# Designing an antibody against Sm protein F

How can antibody loops cover a greasy patch while satisfying the backbone hydrogen bonds and charged side chains around it? This site on eukaryotic Sm protein F poses that problem with a helix, an adjoining strand and an N-terminal tail.

Target sequence: MSFVPVNPKPFLQELIGKPALVRLKWGQEYQGTLQSVDSYMNIQLLNAVEWVNGEKTGDLGEIFIRCNNVLWISEKVPEEPEKNE

Starting antibody Fv: VH: EVQLVESGGGLVQPDGSLRLSCAVSGYSVSSRFLWNWIRQTPGKGLEWVASVFNSKYEYYNPSVKGRITISRDGSKNTFYLQMNSLRAEDTAVYYCAKLYGFGAGARFDVWGQGTLVTVSS VL: DIQLTQSPSSLSASVGDRVTITCRASKSLSEDGHNYLNWYQQKPGRAPKLLIYAADVLESGVPSRFSGSGSGTDFTLTISSLQPEDFATYYCQQQFSEAWTFGQGTKVEIK

Modelled complex:
């Protein structure tokens, strides 16, 4: 029998170099390029933009996120156009 | 917008075989999501069956392991469920579904309409 | 496998009522402040539709009358003011460990 592991590390390695979205357990979201995932599952994003409640709250550049703060991470796929795009 | 459409369901004899297809539109099936099959019966309700992530990672419910294979075909933007040695308990509506994200917030965010598989007894 | 048991199995309620559905897991679905529990709505002849993920996070486009709460082994879905379109079956689903499992469902009938 085989089971899907809870550990997301193999899936996160496939996201390195790709646009990513990260949501923290407190509701902040970060959009940037996933630069690295270390052995403790800490995450580095480049060109990171912070979003809170649907509003951009900052351009943060390079950031590091501790794994225990991450609610979810996903590949950023092309969005539908925003109202003013 | 992502859409998933199942096909290939129908009536099949016990111990027979059937291949289900899930056509993906709006995203490439090569996008970094888990692509899943979930089935539903009146007796057992909703049951996760199998998942695939890229061409390398395949996951199966122990109840179906050895009889079922999940695969994907990037050129057709489709993933499949090959079912062999079918039994009456495999009679169900089969949904394909996308798992969004990794971590505690992972969830099945997009589902197809379902396709009925009936194993005659 | 982690067993999820929902209560009640079915209920009848009037439009405007507050409805509460519980989901009890055979082991904790919580780790490091995260809750690995999702809620789905299913109408007859339709696929399930995601409502709530991570126990209490409302999926985009889902009406705010839906809310989720809980941790550990005990989780709750609440509909604050039941609407005619909420007539459906509701399922909890654990994302904590494979094989991922669903509750048996709670049928909500409007009377």
């Amino acid at each position: 029998m085989s089971f899907v592991p809870v550990n997301p590390k193999p899936f996160l390695q496939e996201l390195i170099g790709k646009p990513a979205l990260v949501r923290l357990k407190w509701g902040q979201e970060y959009q940037g390029t996933l630069q690295s995932v270390d052995s403790y599952m800490n995450i580095q994003l480049l060109n990171a933009v912070e979003w809170v409640n649907g509003e951009k709250t900052g351009d943060l550049g390079e950031i590091f996120i501790r794994c225990n703060n991450v609610l979810w991470i996903s590949e950023k796929v092309p969005e539908e156009p925003e109202k003013n795009e | 917008e992502v859409q998933l459409v199942e096909s290939g369901g129908g009536l099949v004899q016990p111990d027979g075989s059937l291949r289900l297809s899930c056509a993906v539109s709006g995203y490439s099936v090569s996008s970094r999501f888990l692509w899943n099959w979930i089935r539903q019966t009146p007796g057992k309700g909703l049951e996760w069956v199998a998942s695939v992530f890229n061409s390398k990672y395949e996951y199966y419910n122990p109840s179906v392991k050895g009889r079922i294979t999940i695969s994907r075909d990037g050129s057709k933007n489709t993933f499949y469920l090959q079912m062999n040695s079918l039994r009456a308990e495999d009679t169900a509506v089969y949904y394909c579904a996308k798992l969004y994200g990794f971590g505690a917030g992972a969830r099945f965010d997009v589902w197809g309409q379902g396709t009925l598989v009936t194993v005659s007894s | 496998d982690i067993q999820l048991t929902q209560s009640p199995s079915s209920l009848s309620a009037s439009v405007g009522d507050r409805v509460t559905i519980t989901c009890r897991a055979s082991k904790s679905l919580s780790e490091d402040g995260h809750n690995y529990l999702n809620w789905y709505q299913q109408k007859p002849g339709r696929a399930p539709k995601l409502l709530i993920y991570a126990a209490d996070v409302l999926e985009s486009g889902v009406p705010s009358r839906f809310s989720g709460s809980g941790s550990g082994t005990d989780f709750t879905l609440t509909i604050s003011s039941l609407q005619p379109e909420d007539f459906a079956t509701y399922y909890c689903q654990q994302q904590f460990s494979e094989a991922w499992t669903f509750g048996q469902g709670t049928k909500v009938e409007i009377k």

All structures and effects on binding described here come from computation rather than experiment. Antibody residues carry H: for the heavy chain or L: for the light chain, while residues without a prefix, such as L71, belong to the target. Numbering is sequential along each chain. Each mutant is made from, and compared with, the incumbent, meaning the best design so far.

## The helix face and the strand edge

What happens with H:F53->I and H:Y60->N in CDR-H2? H:F53 rests against F11 and E14 on the helix, while H:Y60 has no lasting target contact.

Result: A large predicted loss, with no reliable placement of the antibody. Isoleucine may cover F11 less well than a flat ring does, but the two replacements are not separated.

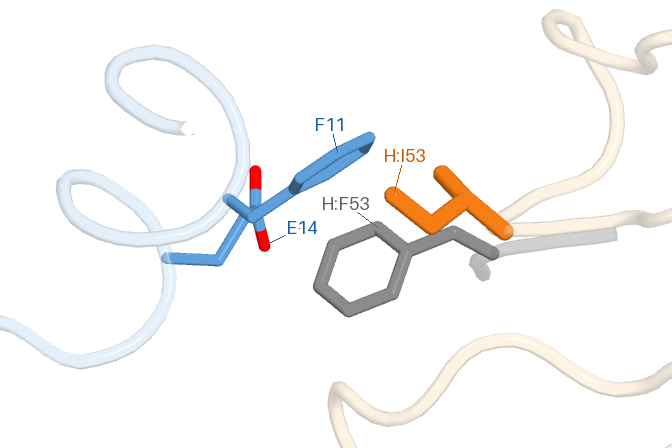
H:F53->I is overlaid on the earlier pose near F11 and E14, with the old side chain gray, the new one orange and target residues blue. Each close-up shows one of several predicted models, with close polar atoms joined by dashes; the text follows the consensus of the predictions, so the two can differ.

How do H:R32->K, H:Y100->F, L:H34->F and L:E98->W fare together? H:R32 forms a salt bridge with E75, bonds to the E14 backbone and lies near positive K18. H:Y100 contacts W72 and S74. L:H34 touches K25 and L71 and bonds to the N68 and V70 backbones, while L:E98 meets F3 and V4.

Result: The set is predicted to strengthen binding and becomes the incumbent. H:K32 now pairs with E14, H:F100 keeps its neighbours, L:F34 lies against K25, N68, V70 and L71, and L:W98 meets P5. Less repulsion from K18 and more nonpolar contact could both contribute.

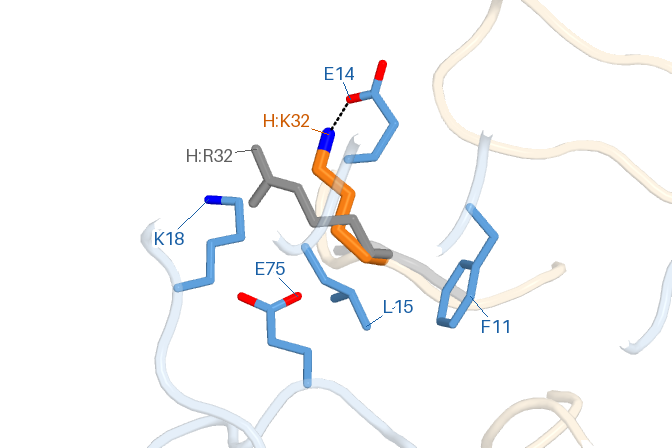
H:R32->K is shown with E14, L15, K18 and E75.

What follows from H:S31->L, H:F100->L, H:G105->R and L:S97->L? H:S31 grazes E75 and V77, and L:S97 grazes F3. H:F100 contacts W72 and S74, and H:G105 shares a backbone hydrogen bond with L71.

Result: The mutant is far less likely to bind, by the model, and its pose is uncertain. Arginine may crowd the backbone pairing at L71, although the other replacements could share the blame.

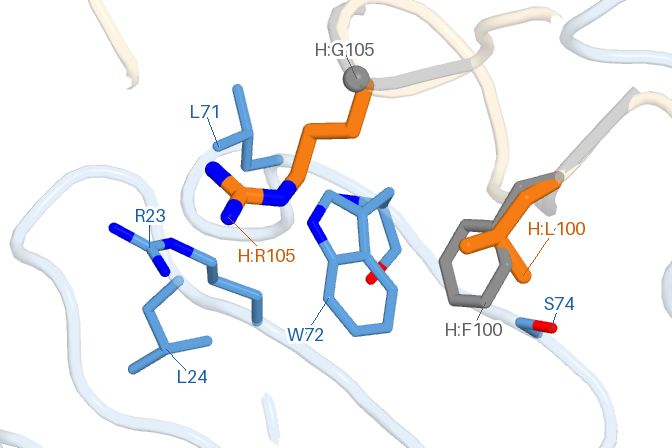
H:F100->L and H:G105->R are overlaid on the earlier pose near R23, L71, W72 and S74.

What is the effect of H:Y27->A, H:Y57->R, H:Y59->V and H:F102->D? H:Y27 touches V77, H:Y57 touches P10, and H:Y59 currently has no consistent partner. H:F102 contacts F11 and pairs with the I73 backbone.

Result: These replacements are predicted to destabilize the complex greatly, leaving no dependable structure. Stripping aromatic rings and putting a charge beside F11 are both plausible causes.

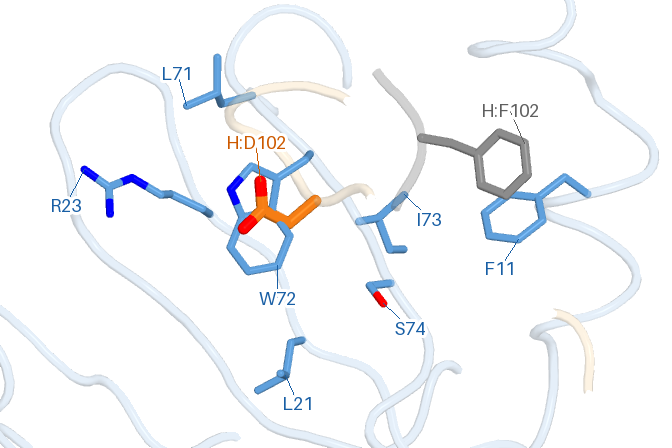
H:F102->D is overlaid on the earlier pose near F11 and I73.

How does the design respond to H:Y27->S and H:G101->M? The tyrosine rests on V77, and the glycine just brushes I73 and S74.

Result: The pair is expected to hurt badly, and no clear binding mode emerges. Glycine permits tight approaches and unusual backbone angles, which methionine may prevent. Losing the ring at V77 could also matter.

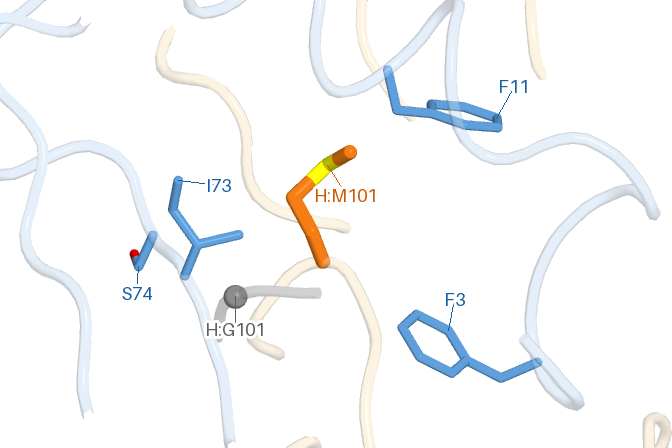
H:G101->M is shown with F3, F11, I73 and S74.

What do H:F102->K and H:A104->Y do to CDR-H3? The old residues bond through their backbones to I73 and L71 respectively, and H:F102 also contacts F11.

Result: Binding is predicted to weaken sharply, with no trustworthy pose. Burying lysine's charge is probably costly, and tyrosine may not fit where alanine does.

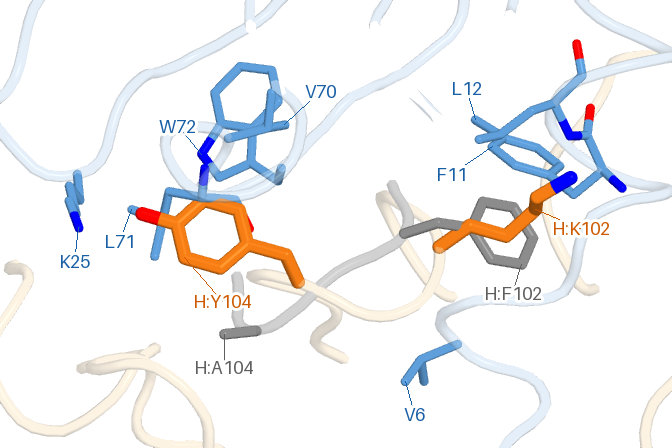
H:F102->K and H:A104->Y are overlaid on the earlier pose near F11, V70 and L71.

## The charged rim and the neighbouring strand

What comes of H:K32->S and H:N54->S? H:K32 forms a salt bridge with E14 and touches L15, K18 and E75, while H:N54 hydrogen-bonds to E14.

Result: A predicted gain, and both serines enter the incumbent. The pose shifts, H:S32 hydrogen-bonds to K18 and E75, H:S54 only skims E14, and H:F102 reaches F3. A small hydroxyl that can both donate and accept may suit this rim of mixed charges better than a long cation.

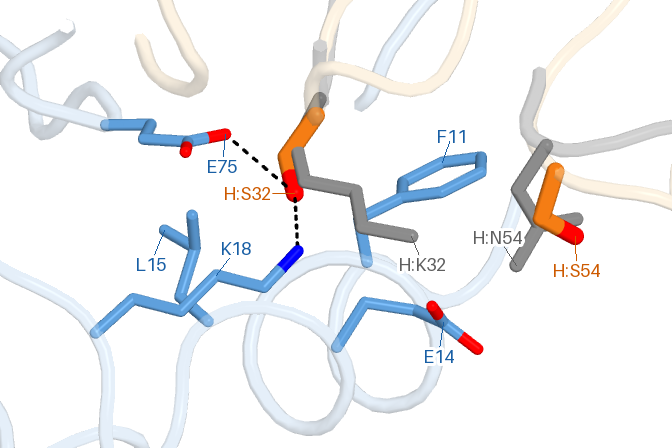
H:K32->S and H:N54->S are shown with E14, K18 and E75.

Where do H:S54->Y and H:G105->D lead? H:S54 lies lightly against E14, and H:G105 pairs with the L71 backbone.

Result: By the model, this mutant is much less likely to bind and cannot be placed with confidence. Both arginine and aspartate at H:105 now accompany large losses, suggesting a need for glycine's size or flexibility, though neither is tested alone.

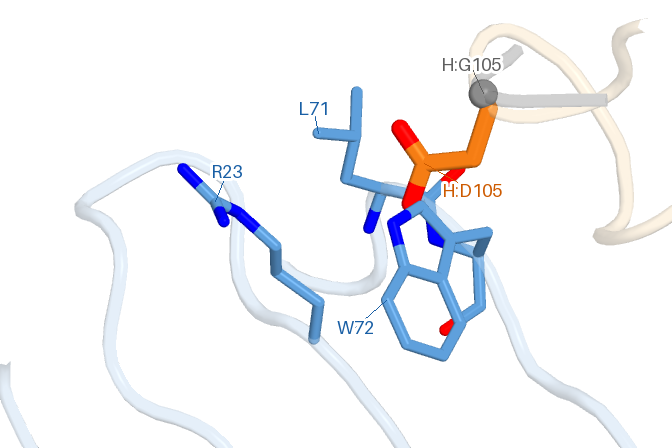
H:G105->D is overlaid on the earlier pose near R23, L71 and W72.

What about H:G26->P with H:F102->D? H:G26 grazes E80, while H:F102 now contacts F3, F11 and L15 and retains its bond to I73.

Result: The predicted loss is large, and the interface is unresolved. Aspartate again seems ill suited to nonpolar surroundings, and proline may also distort CDR-H1.

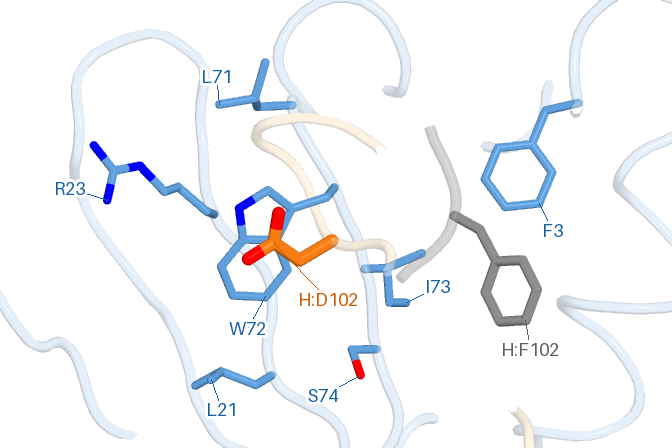
H:F102->D is overlaid on the earlier pose near F3, W72 and I73.

How do H:G101->T and H:R107->Q affect the complex? H:G101 makes only glancing contact with F3, I73 and S74, as H:R107 does with W72.

Result: They are predicted to destabilize it severely, with no credible pose. Such faint contacts do not explain the result. As with methionine, a side chain at H:101 may disturb the loop's shape.

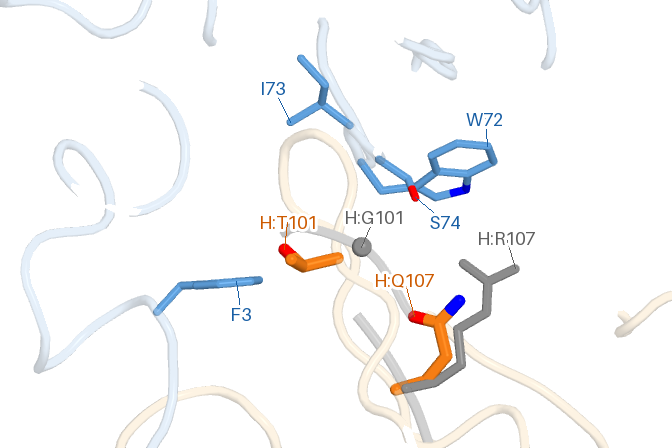
H:G101->T and H:R107->Q are overlaid on the earlier pose near W72, I73 and S74.

What changes with H:F100->L and L:S97->L? H:F100 lies against W72 and S74, while L:S97 has no regular target partner.

Result: The pair is expected to hurt. H:L100 loses W72 and scarcely reaches S74, and L:L97 finds no partner. H:R107 meets W72 and L:A54 meets L71, but H:F102 leaves L15. The missing aromatic contact with W72 is the likeliest cause.

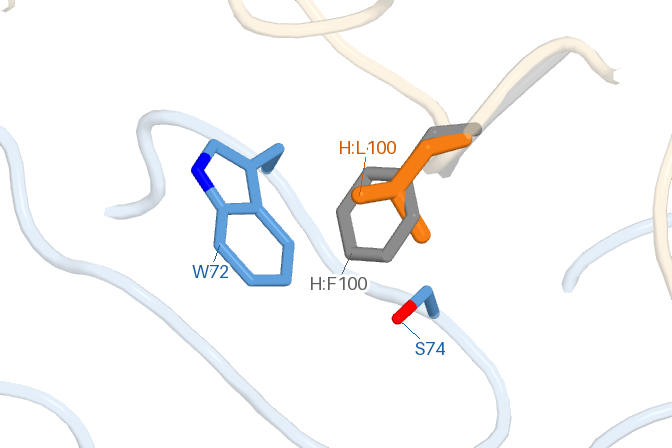
H:F100->L is shown with W72 and S74.

## The patch between helix and strand

What is the outcome of H:F102->I and L:F96->P? H:F102 touches F3, F11 and L15 and bonds to I73, while L:F96 only brushes S2.

Result: Predicted binding is about unchanged, so the incumbent stays. In a shifted pose, H:I102 keeps the backbone bond and contacts F11, L12 and I73. L:P96 has no lasting contact, and L:W98 gains V6 and F11. Set beside the aspartate and lysine mutants, this suggests that H:102 needs hydrophobic bulk more than a ring.

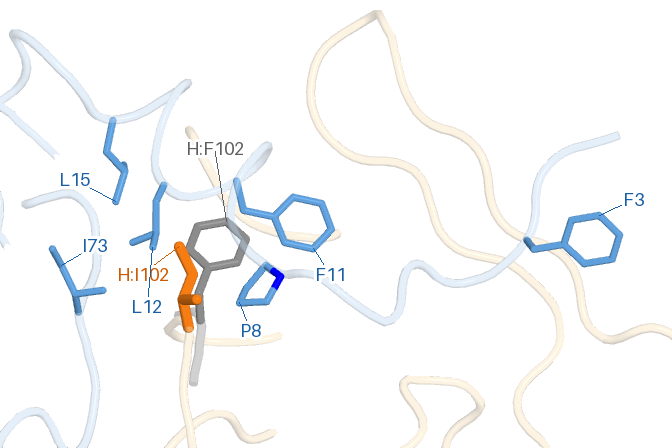
H:F102->I is shown with F11, L12, L15 and I73.

What happens with H:G103->F and L:E31->Y? The glycine grazes F3 and L71, and the glutamate has no consistent target contact.

Result: The pair is predicted to stabilize the complex and is carried forward. H:F103 nestles among P8, L12, M41, V70 and I73, while L:Y31 covers V4 and P5. As the pose shifts, H:K56 forms a salt bridge with E14 and L:K27 meets F3, though H:F102 leaves F3 and L15. Burying more nonpolar surface probably helps, but neither ring can take sole credit.

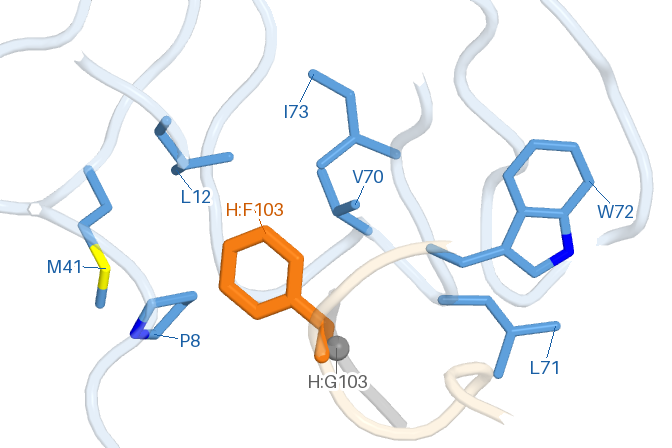
H:G103->F is shown with P8, L12, M41, V70 and I73.

## The N-terminal tail and the W72 flank

How do H:G26->D, H:Y57->H, L:Y36->K and L:F96->V fare? H:G26 has no regular partner, H:Y57 touches P10, and L:Y36 touches P5. L:F96 now spans F3, V4 and P5 and pairs with the V6 backbone.

Result: The model sees little difference, and the incumbent stands. H:H57 keeps P10, L:V96 keeps F3 and the V6 bond, and H:D26 and L:K36 lack stable contacts. L:Y31 leaves the tail and the H:K56 salt bridge disappears, but L:S97 gains F3 and L:W98 gains V4, which may compensate.

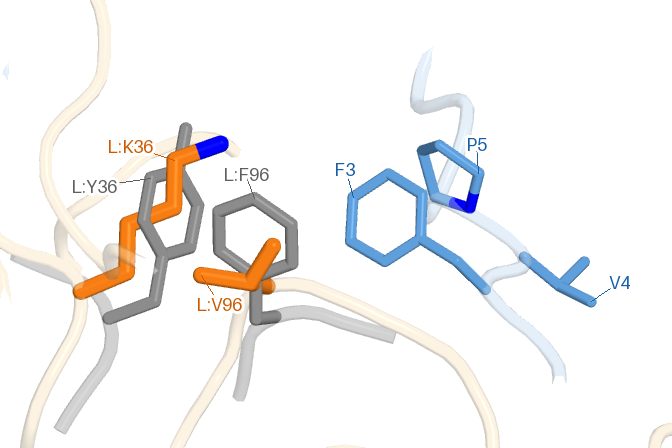
L:F96->V and L:Y36->K are shown with F3, V4 and P5.

What follows from H:Y57->F and L:F96->R? H:Y57 rests on P10, and L:F96 holds the tail from F3 to V6.

Result: This mutant is less likely to bind, by the model. H:F57 keeps P10 and adds F11, but L:R96 touches only S2 and loses the V6 bond. Other tail contacts and the H:K56 salt bridge also go. Arginine is probably a poor match for this nonpolar stretch.

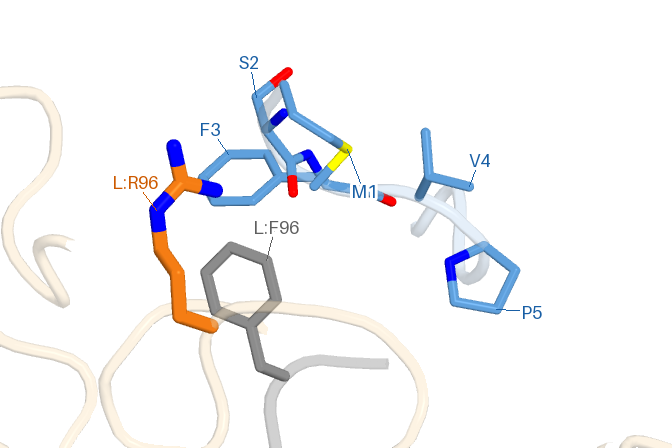
L:F96->R is shown with S2, F3, V4 and P5.

What do L:Y53->G and L:F96->N bring? The framework residue L:Y53 lies against W72 and hydrogen-bonds to it, while L:F96 covers F3, V4 and P5 and bonds to V6.

Result: A large predicted loss. L:G53 loses W72, and L:N96 retains only P5 and the V6 bond. Backbone pairing apparently cannot make up for removing both rings, whose separate costs are unknown.

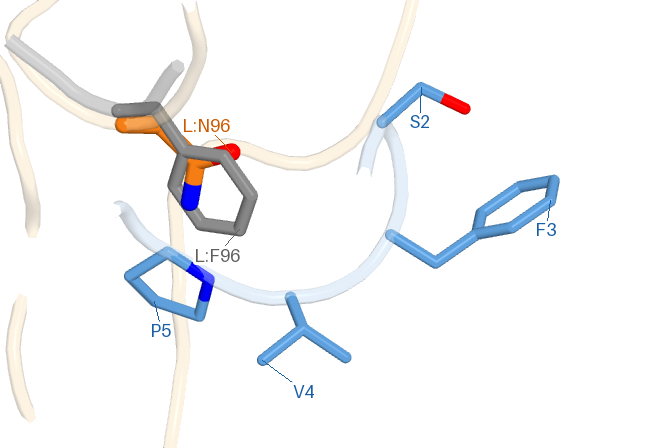
L:F96->N is shown with F3, V4 and P5.

What is the effect of H:F100->L and L:Y31->S? H:F100 contacts W72 and S74, and L:Y31 contacts V4 and P5.

Result: The replacements are predicted to weaken binding. Leucine again gives up W72, although H:R107 moves against it, and L:S31 no longer holds the tail. Reduced aromatic coverage at either place could be responsible.

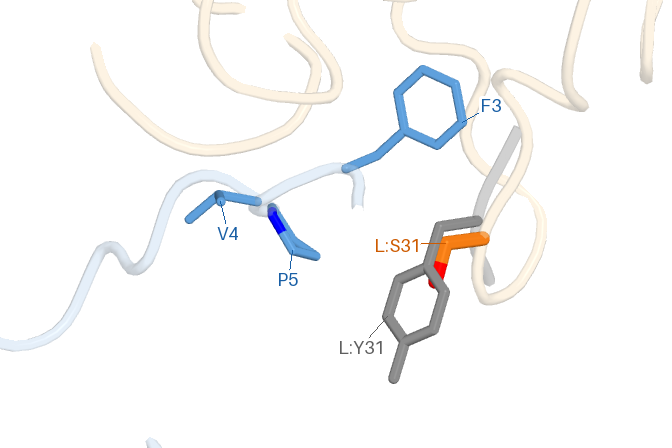
L:Y31->S is shown with F3, V4 and P5.

## The whole interface

The best design is the incumbent established by H:G103->F and L:E31->Y. It also carries H:R32->S (by way of lysine), H:N54->S, H:Y100->F, L:H34->F and L:E98->W. By the model, it is far more likely to bind than the start, and its interface is predicted with confidence.

Final sequence: VH: EVQLVESGGGLVQPDGSLRLSCAVSGYSVSSSFLWNWIRQTPGKGLEWVASVFSSKYEYYNPSVKGRITISRDGSKNTFYLQMNSLRAEDTAVYYCAKLFGFFAGARFDVWGQGTLVTVSS VL: DIQLTQSPSSLSASVGDRVTITCRASKSLSYDGFNYLNWYQQKPGRAPKLLIYAADVLESGVPSRFSGSGSGTDFTLTISSLQPEDFATYYCQQQFSWAWTFGQGTKVEIK

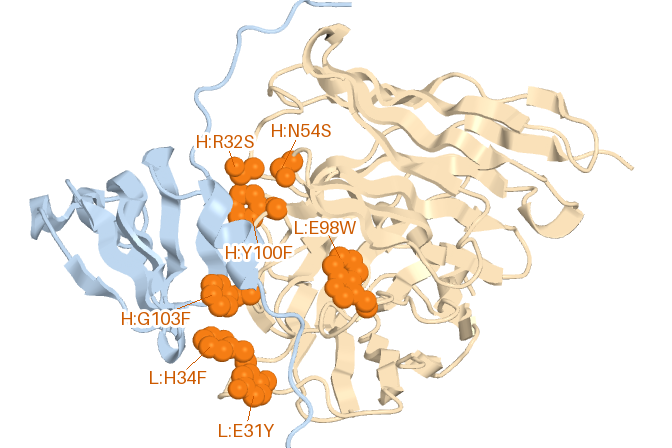
The final complex shows the target in pale blue and the antibody in pale orange, with side chains that differ from the start as orange spheres.

The predictions favor a CDR-H3 that pairs its backbone with L71 and I73 while presenting hydrophobic side chains to the patch beside the helix: phenylalanine or isoleucine at H:102, and phenylalanine at H:103. They favor keeping H:G101, H:A104 and H:G105 small.

Around that core, the preferred designs have rings at H:100 and L:53 against W72, at H:53 against F11, and at L:34 against V70 and L71. The tail appears to suit tyrosine at L:31 and a nonpolar residue at L:96, while the charged rim suits serines at H:32 and H:54.

Because every mutant combines replacements, these preferences remain inferences. The predictions argue against charge at H:102, bulk or charge at the small CDR-H3 positions, polar side chains at L:96, and removing the rings that flank W72.